# Nanobody variants against FAD assembly factor SdhE

The target was FAD assembly factor SdhE from Hyphomicrobiales.

Target sequence: MNDALIIRKKQLLYRANHRGIKEMDIIIGGYADAFIMDMPVDVLDEFEKIMSELDRDLLTWFVGEVEVPAHIKSPLFDTILQHTIDRQKNK

Starting nanobody sequence: QLQLVESGGGLVQAGGSMRLSCAASRNIDNSIVGWHRQAPGKQRELVAKILLDATKYADSVKGRFTISRDNTKNTVYLQMNSLKVEDTAVYYCAALALDELRQYWGQGTQVTVSS

Here is the predicted structure of the unmutated complex.
């Protein structure tokens, strides 16, 4: 992994964990904490696209109040909330 | 630990209304709180959920049920209007406490809708 890619991943990790809504820190930041260092560049590009949306919009999409727009809708988007849910399943 | 206590269930005639309450033992502001139900012989299904002021409803209850929260009382409500016999089930409150990464369940309250 080259130094530029490592720097980019660290910057995105910081942004994922410093959001305007605590719940988005947990959902977006938690996903980044687990996976960002192992993301190939194309996945990283898609993750950056998703996390660059407004926290209020992300909230309504994750909850399902509003349908996810076509430019955000993806297997990755579906996986981000599911990862949080899976970590928190009652055992 | 977080305790969830459901109340408000009981017997009601079809077409009637009922309000369920889910009282939490502490603050649930940053929790995804939901109502689930399980009818006899069926799988438990999501009825409604709320995070902050964003809500989602099962198609079978849209327009009839309303989820709401009162953070000053650490309580989430399910207002059920125009009840049908098929709404008969045990209703469970669940909270996914995002700051603890844990999910909690109540013990359930029976709702019976008679024709």

All structures and binding outcomes were computational predictions, and none was measured.

## 1. A54Q and D99S

The starting nanobody, numbered sequentially, was the first working design. Its A54 (CDR2) lay against target L59, V63 and E65, while D99 (CDR3) grazed target K22 and I26. When A54Q and D99S were introduced, the predicted outcome for binding was a decline, and neither was kept. No reliable binding pose emerged. Glutamine may have crowded the alanine site, but the mutations were not separated.

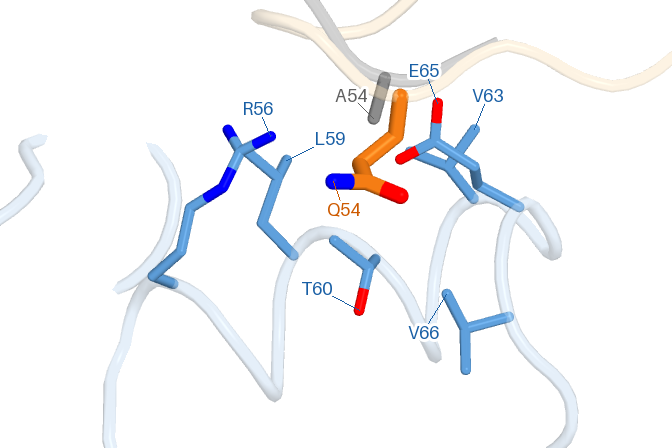
A54Q is overlaid on the earlier pose, with the old side chain in gray, the new one in orange and target residues, including L59, V63 and E65, in blue. Throughout, dashed lines are the polar contacts of just the one model drawn; only those that persist from model to model count as bonds in the text.

## 2. L101Q

L101Q replaced a CDR3 leucine that rested on target Q88. Next to the working design, the variant was predicted to bind better, and it became the new working design. Q101 only brushed target H83 and T84, while binder L96 shifted its contact from target Q88 to I85. That more hydrophobic pairing may have supplied the gain.

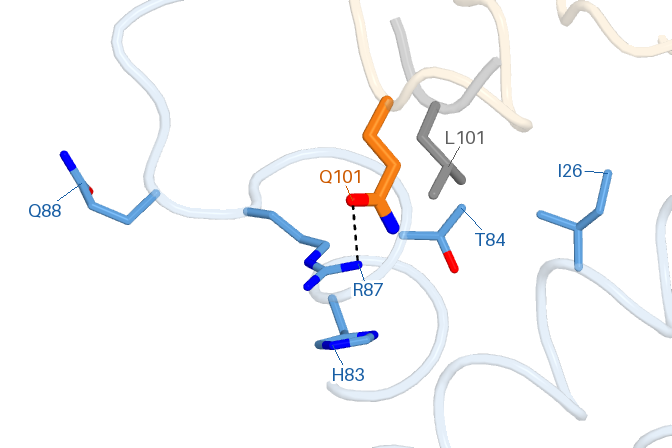
L101Q is shown with target H83, T84, R87 and Q88.

## 3. D53W

Binder D53 (CDR2) formed a salt bridge with target R56. Following D53W, predicted affinity decreased relative to the working design, so aspartate stayed. Tryptophan lay against target R56 and L59, but this packing apparently did not make up for the lost charge pair.

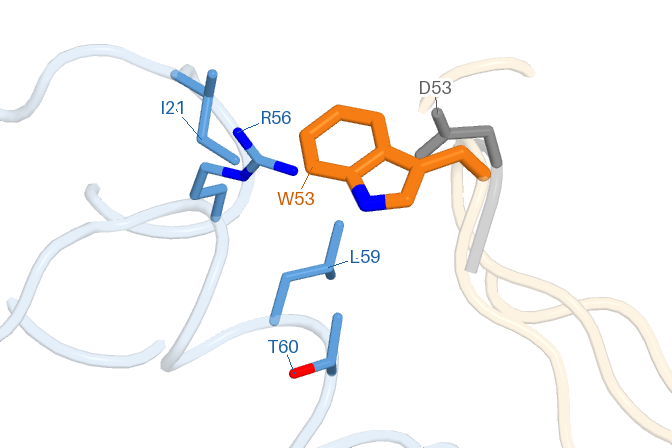
D53W is shown with target R56, L59 and T60.

## 4. L51F

L51F enlarged a CDR2 residue nestled against target E23, L59 and V63. The variant's affinity was estimated to be far lower than that of the working design, and it was discarded. It could not be placed on the target with confidence. Since phenylalanine is also hydrophobic, its bulk and rigid shape were the likely problem.

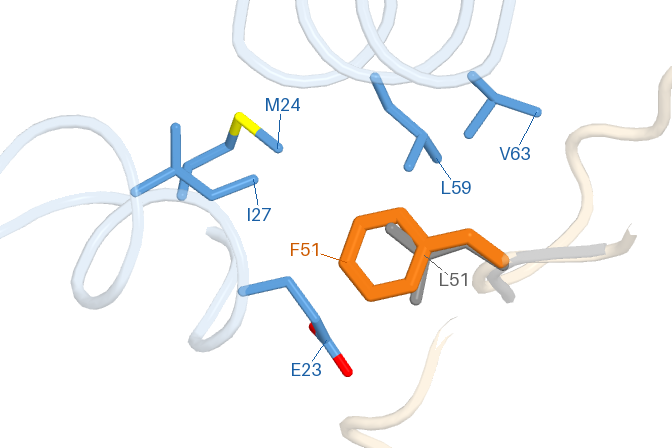
L51F is overlaid on the earlier pose beside target E23, L59 and V63.

## 5. L51E and L52F

Binder L51 and L52 both contacted target E23 and L59, and L51 also reached V63. With L51E and L52F, the predicted outcome was a steep decline in binding, and both leucines were retained. The model gave no dependable pose. A carboxylate beside target E23 and two hydrophobic side chains was plausibly unfavorable, although L52F may have contributed.

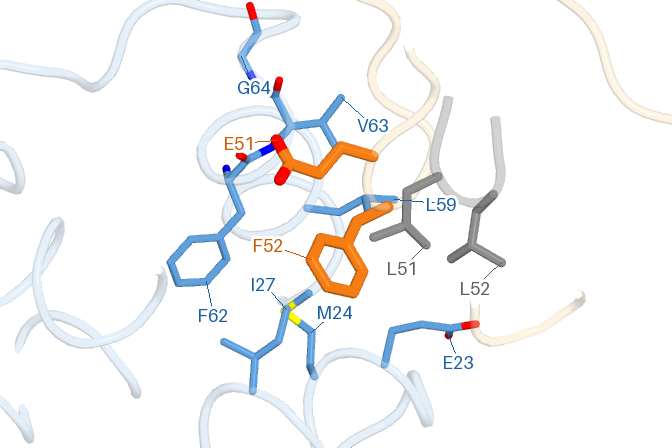
L51E and L52F are overlaid on the earlier pose near target E23, L59 and V63.

## 6. A54K and T55P

A54K and T55P altered adjacent CDR2 residues: A54 touched target L59 and V63, and the T55 backbone hydrogen-bonded to target E65. Compared with the working design, the variant was predicted to bind far worse and was dropped. Its placement was uncertain. Lysine may have been too large, or proline, which restricts the backbone and lacks an amide hydrogen, may have disrupted the bond.

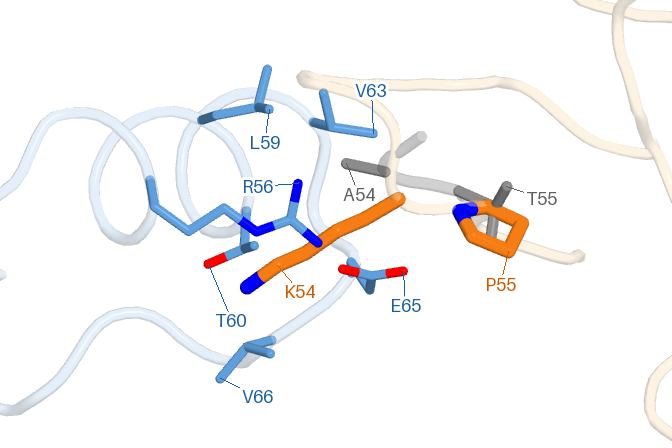
A54K and T55P are overlaid on the earlier pose near target L59, V63 and E65.

## 7. D99L

Binder D99 made only glancing contact with target I26. Following D99L, predicted affinity increased over the working design, and the mutation was carried forward. L99 packed against I26, and binder N30 gained a hydrogen bond to target E23. Leucine probably suited the nonpolar isoleucine surface better than a charged group had.

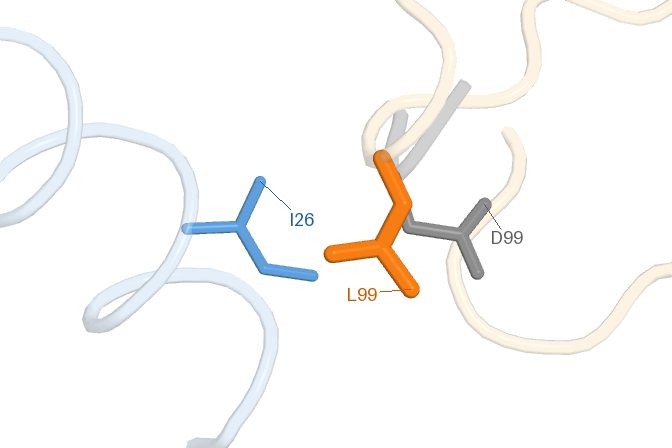
D99L is shown with target I26.

## 8. N30W

N30W replaced the CDR1 asparagine that hydrogen-bonded to target E23 and lay against I26. Affinity was estimated to be much lower than that of the working design, which kept N30. No convincing complex was obtained. Tryptophan may have been too bulky to fit while preserving the bond to E23.

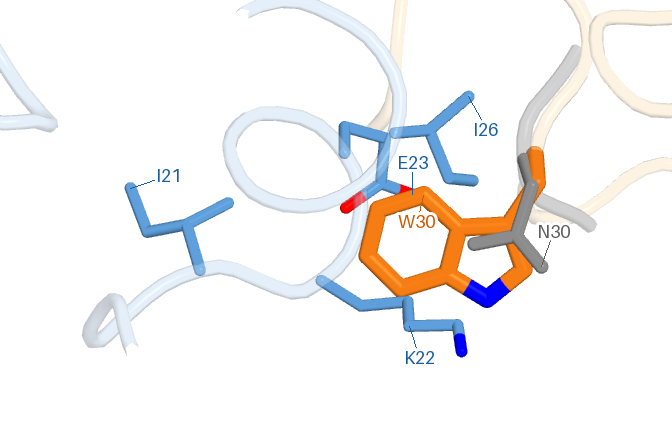
N30W is overlaid on the earlier pose beside target K22, E23 and I26.

## 9. D53G and K56R

In CDR2, D53 paired with target R56, and K56 lay along target V63 and G64. D53G and K56R together produced a large predicted decline in binding and were not kept. The new contacts could not be assigned reliably. Loss of the salt bridge was a plausible cause, consistent with D53W, but glycine's flexibility or the arginine could also have mattered.

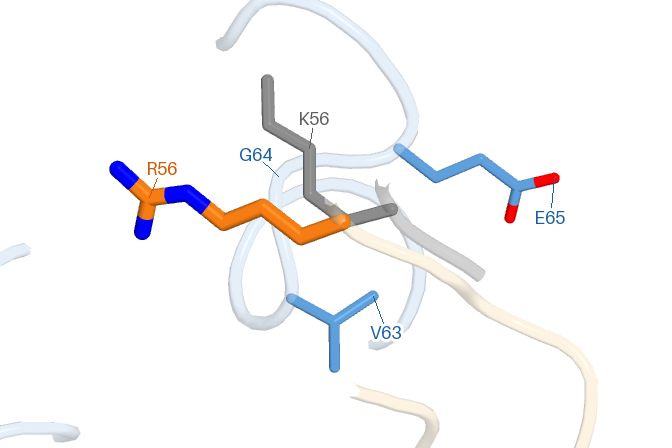
K56R is shown with target V63, G64 and E65.

## 10. L98I and L99T

L98I and L99T changed two CDR3 leucines that contacted target I26, with L98 also touching E23. Next to the working design, the variant was predicted to bind much worse and was set aside. Its pose was unresolved. Both new side chains branch close to the backbone, which may have spoiled the fit around I26.

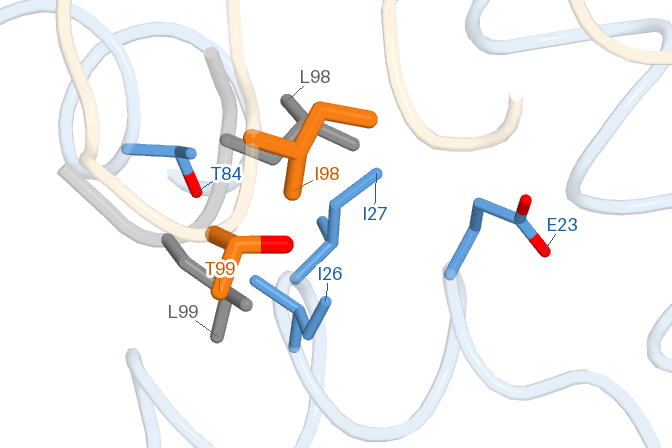
L98I and L99T are shown with target E23, I26, I27 and T84.

## 11. L52I

Binder L52 sat against target E23 and L59. Following L52I, predicted affinity was roughly maintained, and the working design stayed unchanged. Isoleucine kept the same partners, suggesting that a similarly sized aliphatic residue sufficed. Binder Q101 gained packing and a hydrogen bond with target R87, and the binder Q103 backbone bonded to target Q88, without evident benefit.

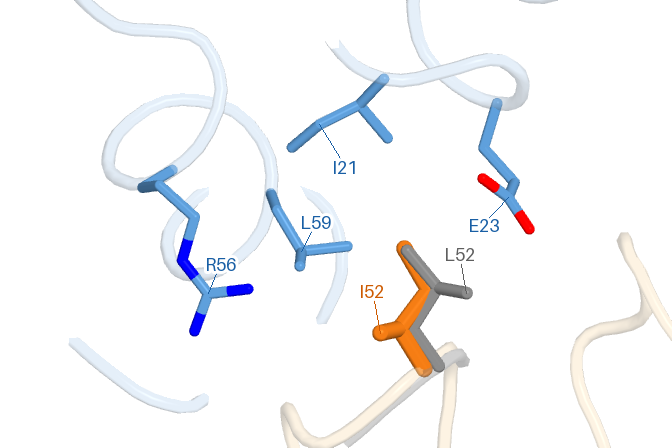
L52I is shown with target I21, E23, R56 and L59.

## 12. L96N

L96N replaced the CDR3 leucine that contacted target I85. The variant's affinity was estimated to be far below that of the working design, so leucine was retained. N96 lay against target Q88 instead. Binder L99 gained contact with target K22, but binder N30 lost its packing on I26 and binder T55 lost a hydrogen bond to E65. Losing the hydrophobic pairing with I85 may have unsettled the wider interface.

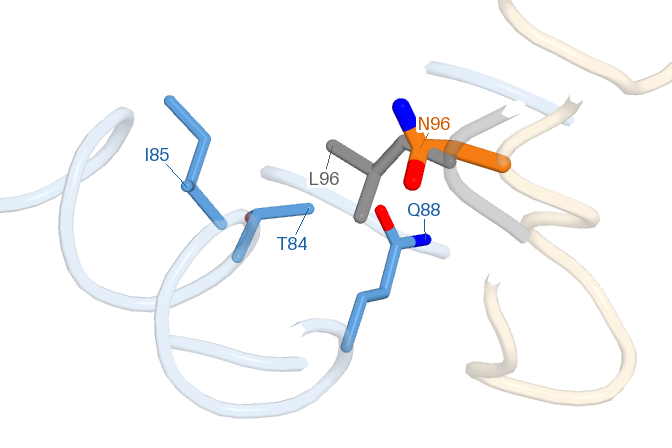
L96N is shown with target T84, I85 and Q88.

## 13. L98I and L99F

Binder L98 touched target E23 and I26, and L99 also touched I26. When L98I was combined with L99F, the predicted outcome was a sharp decline in binding, and neither was adopted. No trustworthy pose resulted. The mutation shared with variant 10 cast suspicion on L98I, though it was never tested alone.

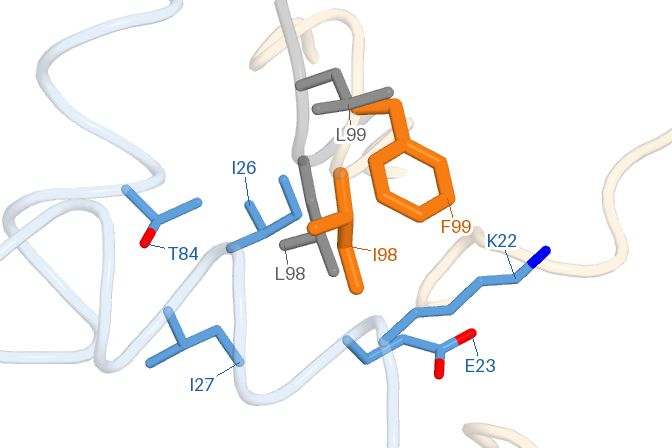
L98I and L99F are shown with target K22, E23, I26 and T84.

## 14. L51D and A54V

L51D and A54V changed two binder residues that covered target L59 and V63, with L51 also meeting E23. Relative to the working design, the variant was predicted to bind far worse and was rejected. Its binding geometry remained uncertain. Aspartate may have placed charge on a largely nonpolar patch near E23, and valine may have crowded position 54.

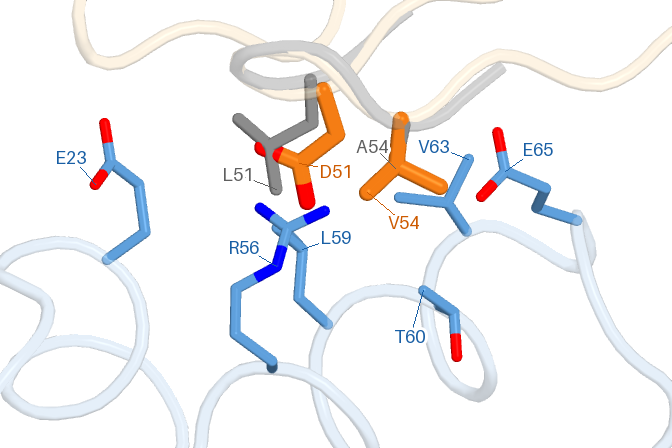
L51D and A54V are overlaid on the earlier pose near target E23, L59 and V63.

## 15. N30H and Q101S

Binder N30 hydrogen-bonded to target E23 and touched I26, while Q101, as modelled at this stage, hydrogen-bonded to target H83. Following N30H and Q101S, predicted affinity increased, and both entered the working design. H30 kept the asparagine's interactions and also packed against target K22 and E23. S101 hydrogen-bonded to the backbone of target T84 and lay against R87 and Q88. A closer fit at either site, or both, could have explained the gain.

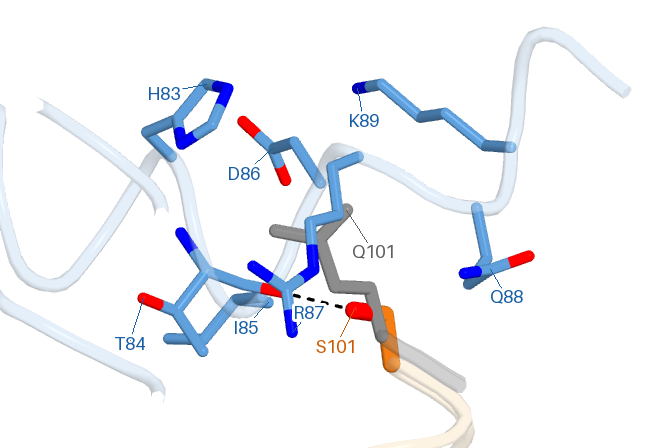
Q101S is shown with target H83, T84, R87 and Q88.

## 16. L98V

L98V shortened a CDR3 side chain that now contacted target E23, I26 and T84. Affinity was estimated to be far lower than that of the working design, and L98 stayed. The variant had no well-defined pose. Valine probably lacked leucine's reach and shape, and it shares branching near the backbone with the isoleucine of variants 10 and 13.

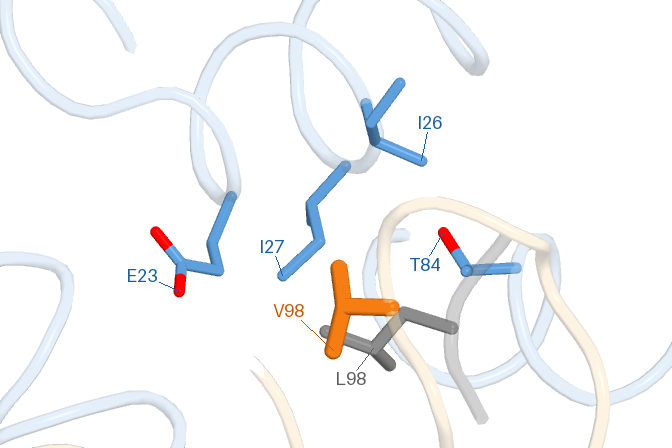
L98V is shown with target E23, I26, I27 and T84.

## 17. L52Y and T55H

Binder L52 contacted target E23 and L59, while T55 hydrogen-bonded to target E65 through backbone and side chain. With L52Y and T55H, the predicted outcome was a large decline in binding, and the pair was discarded. Both new residues preserved these interactions, so the contacts did not explain the loss.

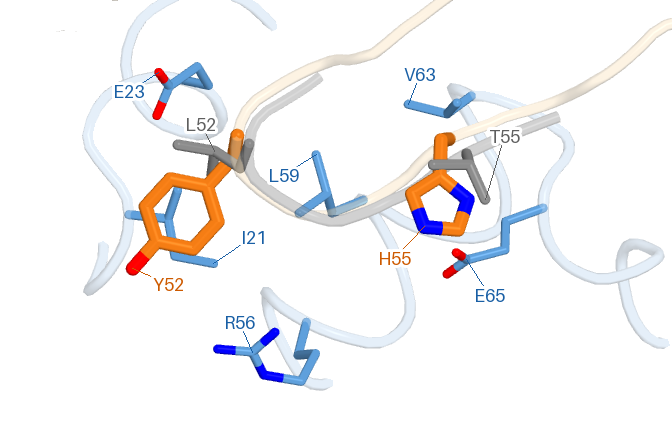
L52Y and T55H are shown with target E23, L59 and E65.

## 18. T55A and E100K

T55A removed a binder hydroxyl that bonded to target E65, and E100K reversed the charge of a CDR3 residue that skimmed target Q88. Next to the working design, the variant was predicted to bind much worse and was not kept. No reliable complex emerged. The missing hydroxyl, the charge reversal or both may have been responsible.

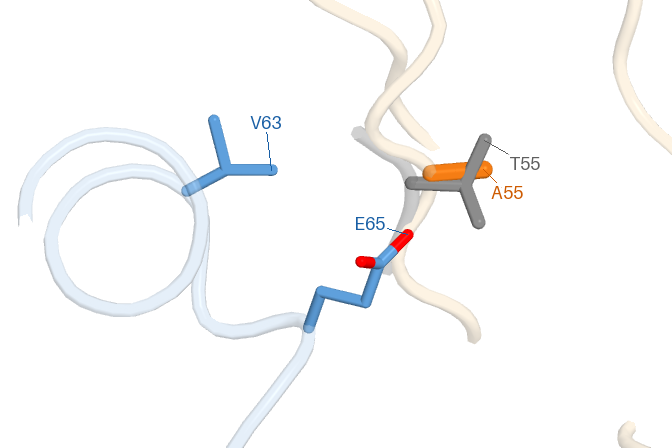
T55A is overlaid on the earlier pose beside target V63 and E65.

## Final design and target preferences

Variant 15 was the best design overall and was predicted to bind far better than the start. It carried N30H, D99L and L101S, the last by way of L101Q.

Final sequence: QLQLVESGGGLVQAGGSMRLSCAASRNIDHSIVGWHRQAPGKQRELVAKILLDATKYADSVKGRFTISRDNTKNTVYLQMNSLKVEDTAVYYCAALALLESRQYWGQGTQVTVSS

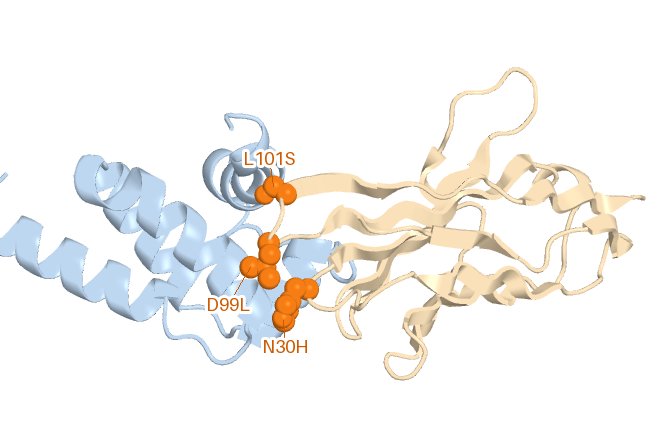
The final complex is shown with the target in pale blue, the binder in pale orange and side chains that differ from the start as orange spheres.

The predictions favored closely fitting aliphatic side chains on the target's helices. In CDR2, L51 and a small residue at 54 covered target L59 and V63, position 52 accepted leucine or isoleucine, and K56 lay along target V63 and G64. In CDR3, L96 met target I85, while L98 and L99 covered target I26.

Around these contacts, the favored binder had an aspartate at 53 for target R56 and a threonine at 55 bonding to target E65. Position 101 fared better with a polar residue than with leucine. The best combination paired serine there, bonded to the target T84 backbone, with histidine at 30, bonded to target E23.

Single mutations argued against phenylalanine at binder position 51, tryptophan at 30 or 53, asparagine at 96 and valine at 98. Acidic residues at 51, larger residues at 54, replacements of T55 and isoleucine at 98 were also disfavored in the predictions, though only as parts of paired mutations.